# Mutating a nanobody against acylphosphatase

The target is an acylphosphatase from a Saprospiraceae bacterium.

Target sequence: MKLKGCYWKIRGKVQGVWYRASAKQEADRLGLRGHVNNEPDGSVCISVYGNAEDIKKFKVWCWNGPLNAMVESIEEEELPFIVLSDFAIHK

Starting nanobody, numbered sequentially along the chain: QVQLVESGGGLVQAGGSLRLSCAASGFTSTPNLLAWYRQAPGKEREWVAAIVPRTGEIKYADSVKGRFTISRDNAKNTVYLQMNSLKPEDTAVYYCYVLQGRQYWGQGTQVTVSA

Here is the predicted structure of the unmutated complex.
Amino acid sequence: MKLKGCYWKIRGKVQGVWYRASAKQEADRLGLRGHVNNEPDGSVCISVYGNAEDIKKFKVWCWNGPLNAMVESIEEEELPFIVLSDFAIHK
Amino acid sequence: QVQLVESGGGLVQAGGSLRLSCAASGFTSTPNLLAWYRQAPGKEREWVAAIVPRTGEIKYADSVKGRFTISRDNAKNTVYLQMNSLKPEDTAVYYCYVLQGRQYWGQGTQVTVSA
Repeated sequence: MKLKGCYWKIRGKVQGVWYRASAKQEADRLGLRGHVNNEPDGSVCISVYGNAEDIKKFKVWCWNGPLNAMVESIEEEELPFIVLSDFAIHK
Repeated sequence: QVQLVESGGGLVQAGGSLRLSCAASGFTSTPNLLAWYRQAPGKEREWVAAIVPRTGEIKYADSVKGRFTISRDNAKNTVYLQMNSLKPEDTAVYYCYVLQGRQYWGQGTQVTVSA
């Protein structure tokens, strides 16, 4: 089991469509920790930490998102692992 | 123009204390994570302590829990790491870290704990 961290910048029609709340539900289901927030440029940013296989599943989910989302791109950066208590929505 | 400037490292005997400081500037919004990481020779960089500003959560690695205290001064935009009861195993380069839009690292400050 390999623990890692990823940072995603998600662009498209992703704000105002319940993306952050839906991402938290899915991250919680997968046992992943981190955060999700809206950025002023219209993107959604996610940090995610946990099992590498579960992060891969979460990325697949992130490409789909909730019903009204339209994801155009996801930029990824590797993060150094850290233990956090939960997956949190940041404003 | 994001800048992270660390200070406070040095040589100390086991059982001693040091206080690290990280002055952060150039950030336009509240960071998602403020942390200290460390890297010993030949080892991977590991997290030490973190603050999640938006929730107030504070976390410590098990190896430093009860000995290290992370804090911040919002007015000065400065993060601190108080390190007490230092052990030779704490010898490492300590890095200030900020996650906001992307990752930002300080240059690192050497902490050396002699037996």

Every structure and effect on binding here is a model's informed guess, computed rather than measured.

## 1. K59F

K59F, in CDR2, ranks far lower than the starting design. The original lysine rests against the target's V83. With a rigid aromatic ring replacing that flexible, charged chain, the nanobody has no reliable placement on the target.

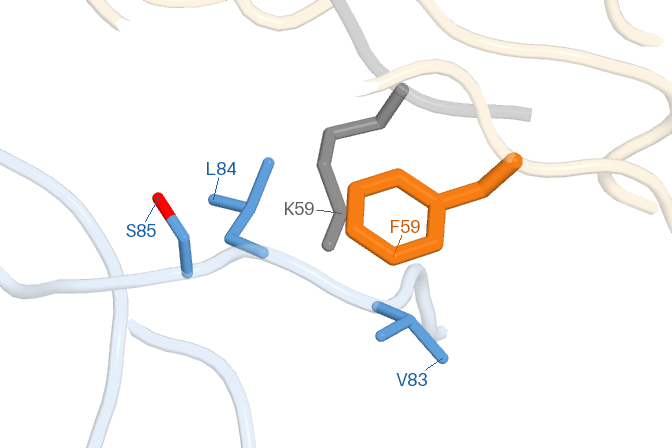
K59F near target V83, L84 and S85, with the old side chain gray, the new one orange and target residues blue. Each close-up shows one of several predicted models, with close polar atoms joined by dashes; only those that persist from model to model count as bonds in the text.

## 2. N32A

In CDR1, N32A is expected to hurt badly. Asparagine lies against target H35 and H90 and hydrogen bonds to both. Alanine's methyl group cannot form such bonds, which may be why the modelled complex becomes uncertain.

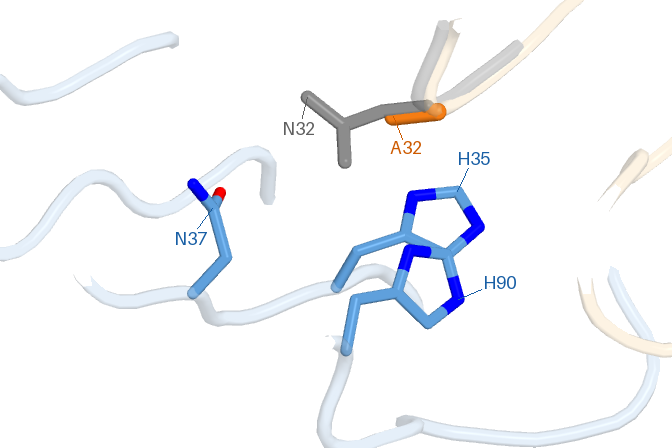
N32A beside target H35, N37 and H90.

## 3. N32Q+L33Y+R54S+G101Q

N32Q+L33Y+R54S+G101Q, spanning all three CDRs, comes out far behind in the prediction. Beforehand, N32 bonds to the target histidines, L33 touches target I82, R54 meets target H90, and G101's backbone hydrogen bonds to target Y7. Afterwards no dependable arrangement emerges, and the blame cannot be apportioned.

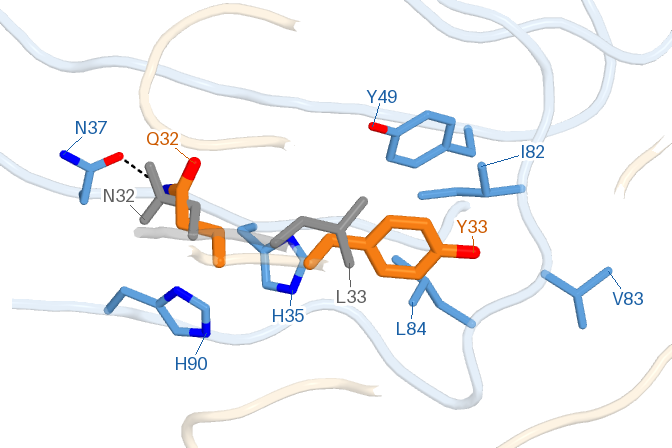
N32Q+L33Y among target H35, N37, I82, V83 and H90.

## 4. Y97F

Y97F outperforms the start in silico and becomes the working design. This CDR3 ring loses its hydroxyl and shifts from target P80 to L79, a greasy neighbour that plausibly suits phenylalanine. Elsewhere, the binder's R54 gains contact with target K91, while its Q103 stops pressing against target E77.

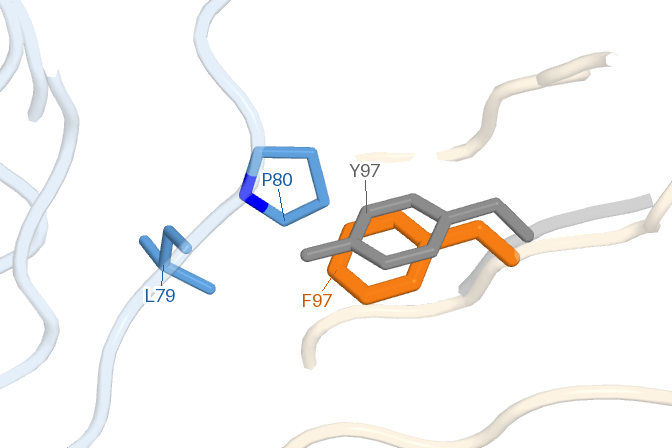
Y97F next to target L79 and P80.

## 5. K59F with F97

On this new background, K59F again ranks far lower. Replacing the lysine beside target V83 leaves the docking unresolved, so there are no trustworthy new contacts to interpret.

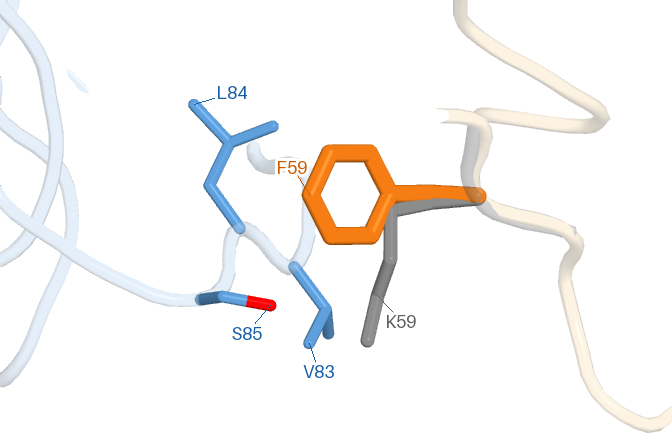
K59F laid onto the earlier design's pose, near target V83, L84 and S85.

## 6. L99R

The CDR3 candidate L99R is expected to be a much weaker binder. Leucine sits against target Y7, whereas the arginine version finds no convincing fit. A long, charged side chain probably suits this hydrophobic contact poorly.

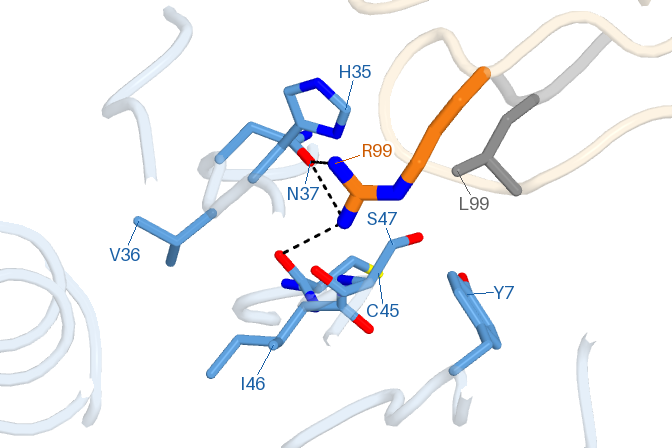
L99R with target residues including Y7, H35, N37, C45 and S47.

## 7. R54Y

R54Y comes out ahead in the prediction and joins the working design. Both arginine and tyrosine at this CDR2 position contact target H90 and K91, though the binder's N32 now stops nestling against H90. An aromatic ring may complement histidine well, but the contacts alone do not explain the gain.

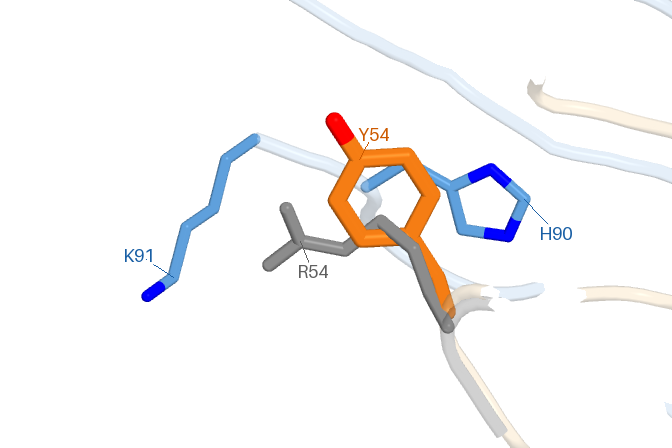
R54Y alongside target H90 and K91.

## 8. K59F with Y54 and F97

K59F underperforms the updated working design in silico and is dropped. Phenylalanine trades lysine's contact with target V83 for L84 and S85. The binder's N32 gains a hydrogen bond to target H35, but its E57 loses both packing against target S85 and a bond to that residue's backbone. The ring may be crowding out a useful neighbour.

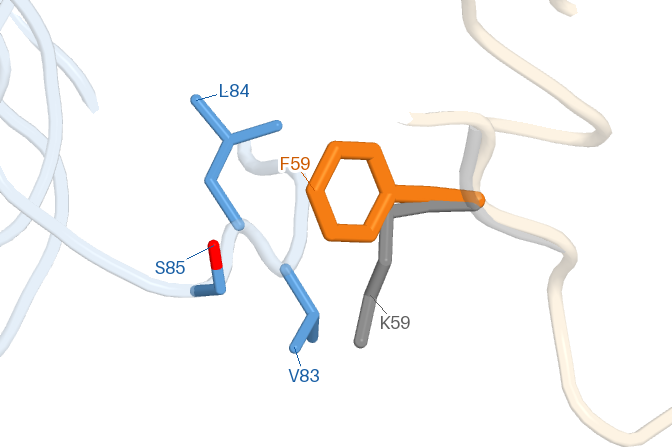
K59F by target V83, L84 and S85.

## 9. L99Y

L99Y ranks far lower. Leucine touches target Y7 and L79 in the working design, and with tyrosine the nanobody's position becomes doubtful. Alongside the arginine result, this suggests little tolerance for larger, more polar side chains.

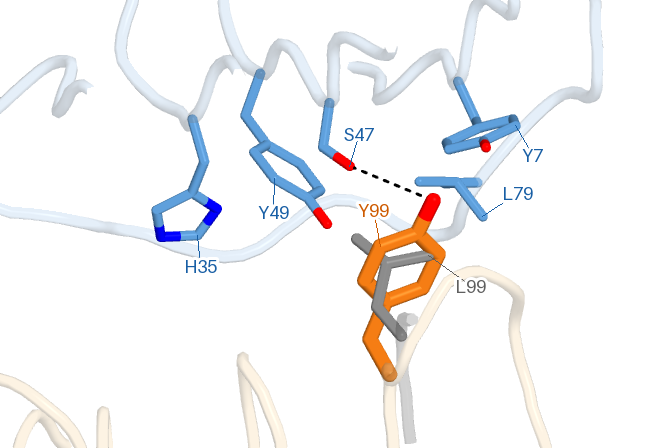
L99Y amid target Y7, H35, S47, Y49 and L79.

## 10. V52T+K59F+Q100L+G101P

V52T+K59F+Q100L+G101P is expected to help, and all four mutations carry forward. In CDR3, P101 gives up glycine's backbone hydrogen bond to target Y7 and settles against E39 and C45, perhaps also stiffening the loop. F59 again meets target L84 and S85 at the expense of the binder's E57. Position 52, in CDR2, only grazes the target before and after, while position 100 loses its faint contact with target Y7.

Elsewhere, binder N32 gains a hydrogen bond to target N37, binder L33 meets target I82, and binder R102 replaces L99 against target Y7. No single mutation can take the credit, particularly as K59F alone ranks lower.

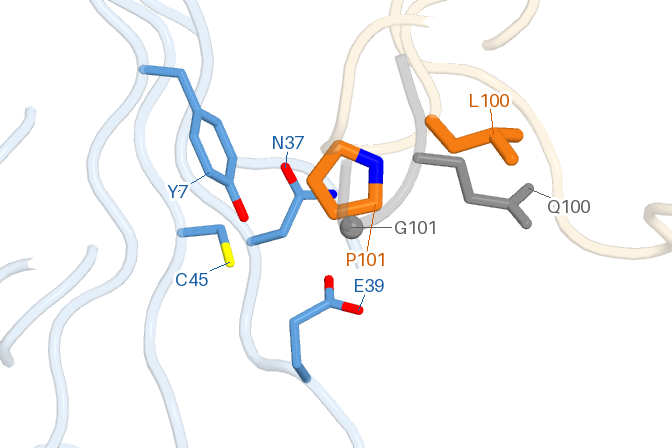
Q100L+G101P with target Y7, N37, E39 and C45.

## 11. P101L

P101L falls far behind the new working design in the prediction. Proline fits against target E39 and C45, but leucine yields no credible complex. Its extra bulk or freer backbone could be responsible.

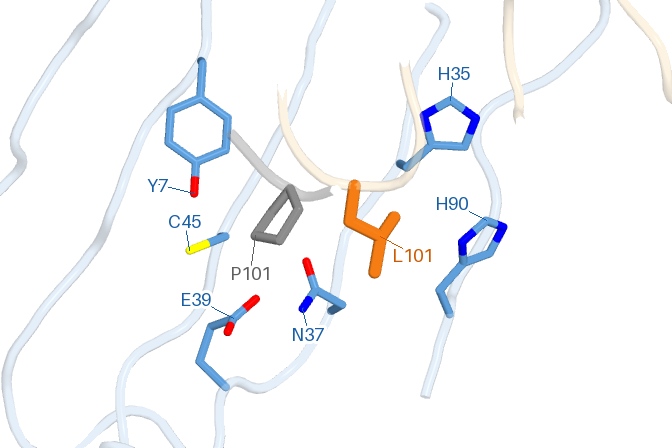
P101L near target residues including Y7, N37, E39 and C45.

## 12. N32L

N32L is expected to make a weaker binder. Leucine preserves contact with target H35 and H90, and binder P101 gains contact with target Y7. However, asparagine's hydrogen bonds to target N37 and H90 disappear, suggesting that filling this space is not enough.

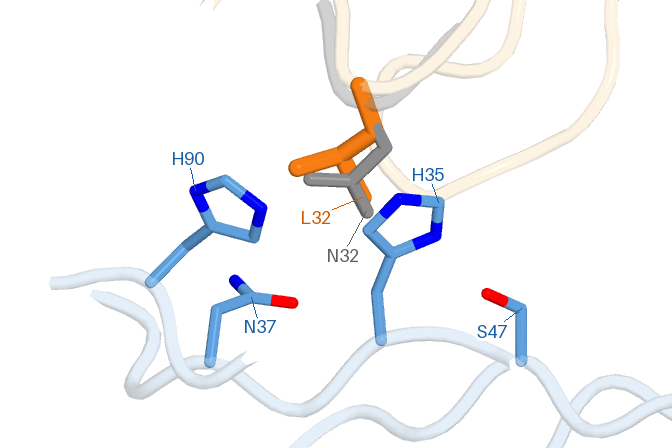
N32L among target H35, N37, S47 and H90.

## 13. A50K+F59V+P101T+R102Y

A50K+F59V+P101T+R102Y underperforms severely in silico. It puts a charge where CDR2's A50 skims target I82, shrinks the side chain meeting target L84 and S85, and removes the proline beside target E39 and C45. Tyrosine also cannot reproduce R102's salt bridges to target E75 and E77. Any of these could matter, and the resulting geometry is too uncertain to read.

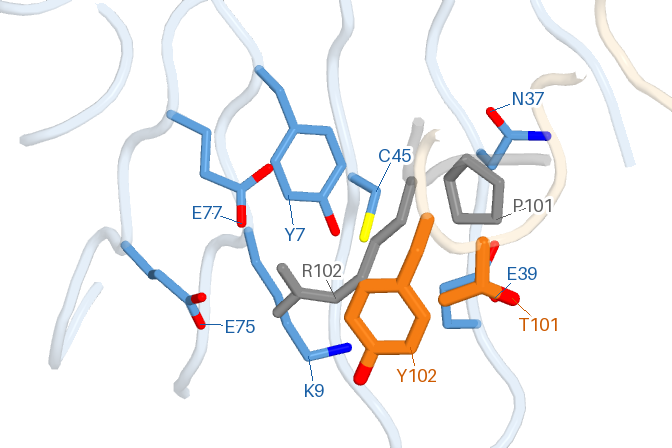
P101T+R102Y laid onto the earlier design's pose, near target Y7, E39, C45, E75 and E77.

## 14. Y54F

Y54F ranks far lower. Only a hydroxyl is removed, and either ring lies against target H90. Aromatic character alone therefore seems insufficient, although the contacts do not reveal what the hydroxyl contributes.

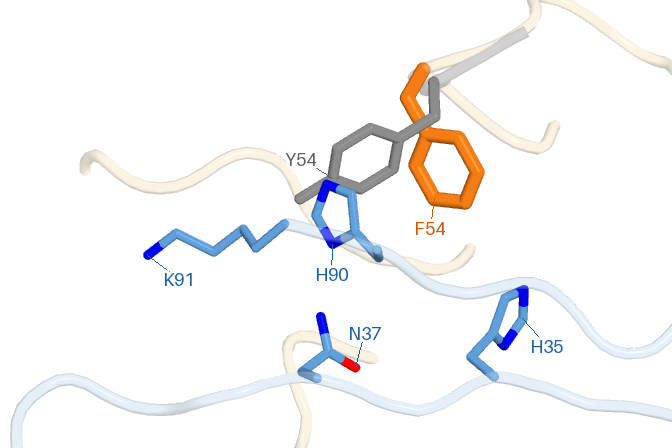
Y54F with target H35, N37, H90 and K91.

## 15. L99Q

L99Q is expected to hurt considerably. Leucine's firm contact with target L79 gives way to glancing encounters with H35, S47, Y49 and L79, while binder P101 picks up target Y7. Glutamine is close to leucine in size, so polarity may be the problem common to all three replacements.

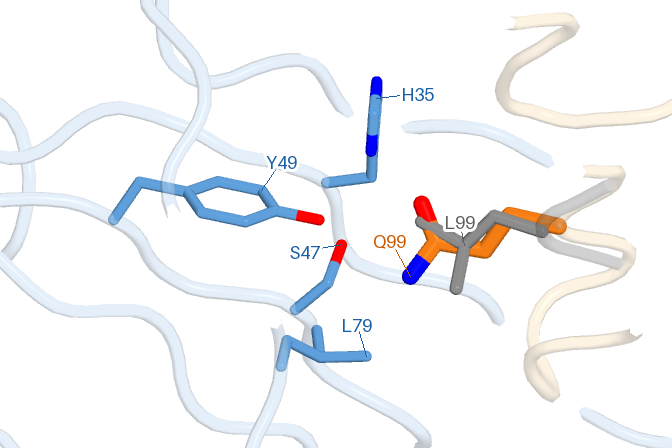
L99Q beside target H35, S47, Y49 and L79.

## 16. L33Y+F59R+F97I+R102K

The prediction puts L33Y+F59R+F97I+R102K far behind. Y33 keeps target I82 and adds L84 and a hydrogen bond to V83's backbone, but R59 only brushes that loop. K102 retains target Y7 and the E77 salt bridge, losing the one to E75.

Both I97 and the binder's framework Y37 let go of target P80, with Y37 bonding to V83's backbone instead. Losing the aromatic cover on P80 may be costly, though no mutation is isolated here.

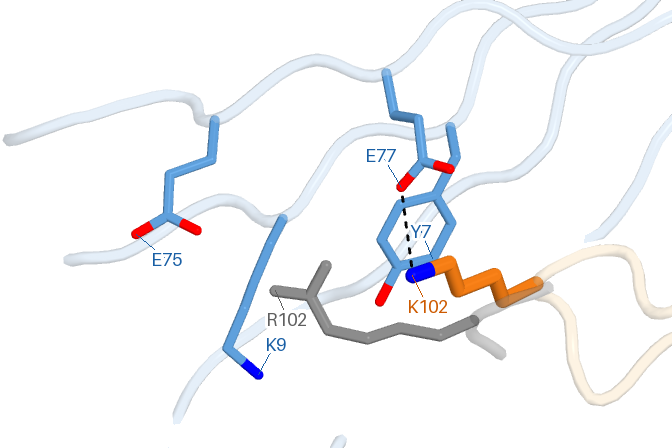
R102K near target Y7, K9, E75 and E77.

## 17. N32F+Y54S+F59K+P101S

N32F+Y54S+F59K+P101S is expected to be a far weaker binder. F32 touches target H35, N37 and H90 without asparagine's hydrogen bonds, and the small S54 hardly reaches H90. K59 bonds to target S85 but leaves L84, while S101 exchanges target E39 and C45 for a backbone bond to Y7. Binder R102 also loses target Y7 and E75. Together, the losses apparently outweigh the new contacts.

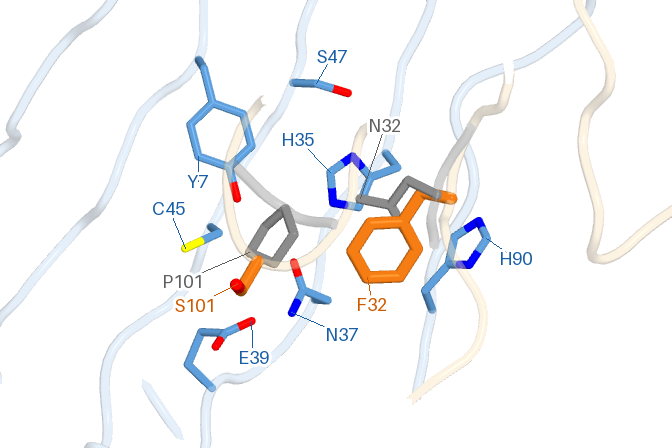
N32F+P101S among target Y7, H35, N37, E39, C45 and H90.

## 18. N32R

N32R ranks far lower. Arginine keeps contact with target H35 and hydrogen bonds to N37, S47 and the backbone of C45, but it abandons H90. Binder P101 also loses target E39. The longer chain seems to find new partners at the cost of more valuable ones.

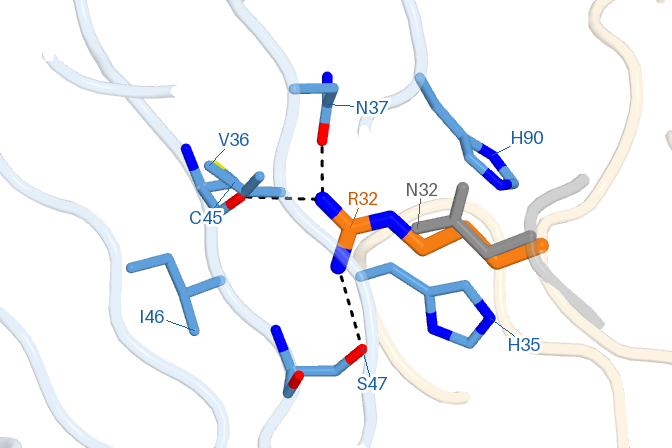
N32R with target H35, N37, C45, S47 and H90.

## What this target wants from a binder

The best design is candidate 10, carrying V52T+R54Y+K59F+Y97F+Q100L+G101P. It ranks far higher than the start, and its interface is predicted with confidence.

Final sequence: QVQLVESGGGLVQAGGSLRLSCAASGFTSTPNLLAWYRQAPGKEREWVAAITPYTGEIFYADSVKGRFTISRDNAKNTVYLQMNSLKPEDTAVYYCFVLLPRQYWGQGTQVTVSA

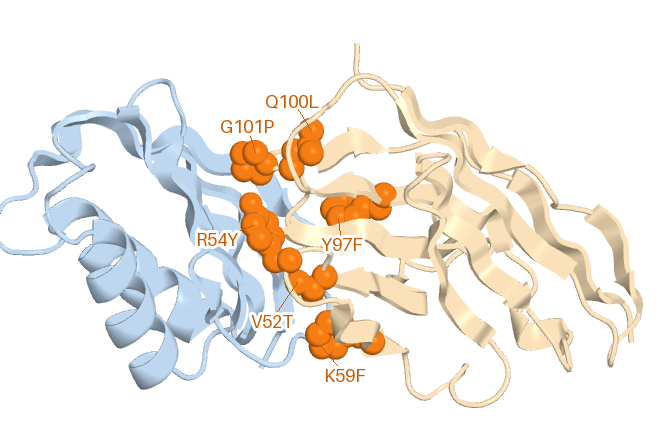
The whole final complex, with the target pale blue, the binder pale orange and side chains that differ from the start as orange spheres.

Around target H35, N37 and H90, the predictions favor a compact hydrogen bonding asparagine at binder position 32, with tyrosine rather than arginine or phenylalanine at 54.

Along target L79 to S85, they favor hydrophobic and aromatic cover: binder L99 on L79, binder Y37, F97 and W105 around P80, and binder L33 and W47 on I82. Binder E57 and Q103 add hydrogen bonds to target S85 and E77, respectively. These two and the framework residues are never mutated, so their value is inferred from contacts.

In CDR3, the favored design sets proline at 101 against target E39 and C45, and arginine at 102 against the acidic E75 and E77, although 102 is never changed alone.

The predictions argue against polar or charged replacements at 99, swapping out N32 or P101, and removing Y54's hydroxyl. They also disfavor K59F by itself, which comes out ahead only alongside V52T+Q100L+G101P.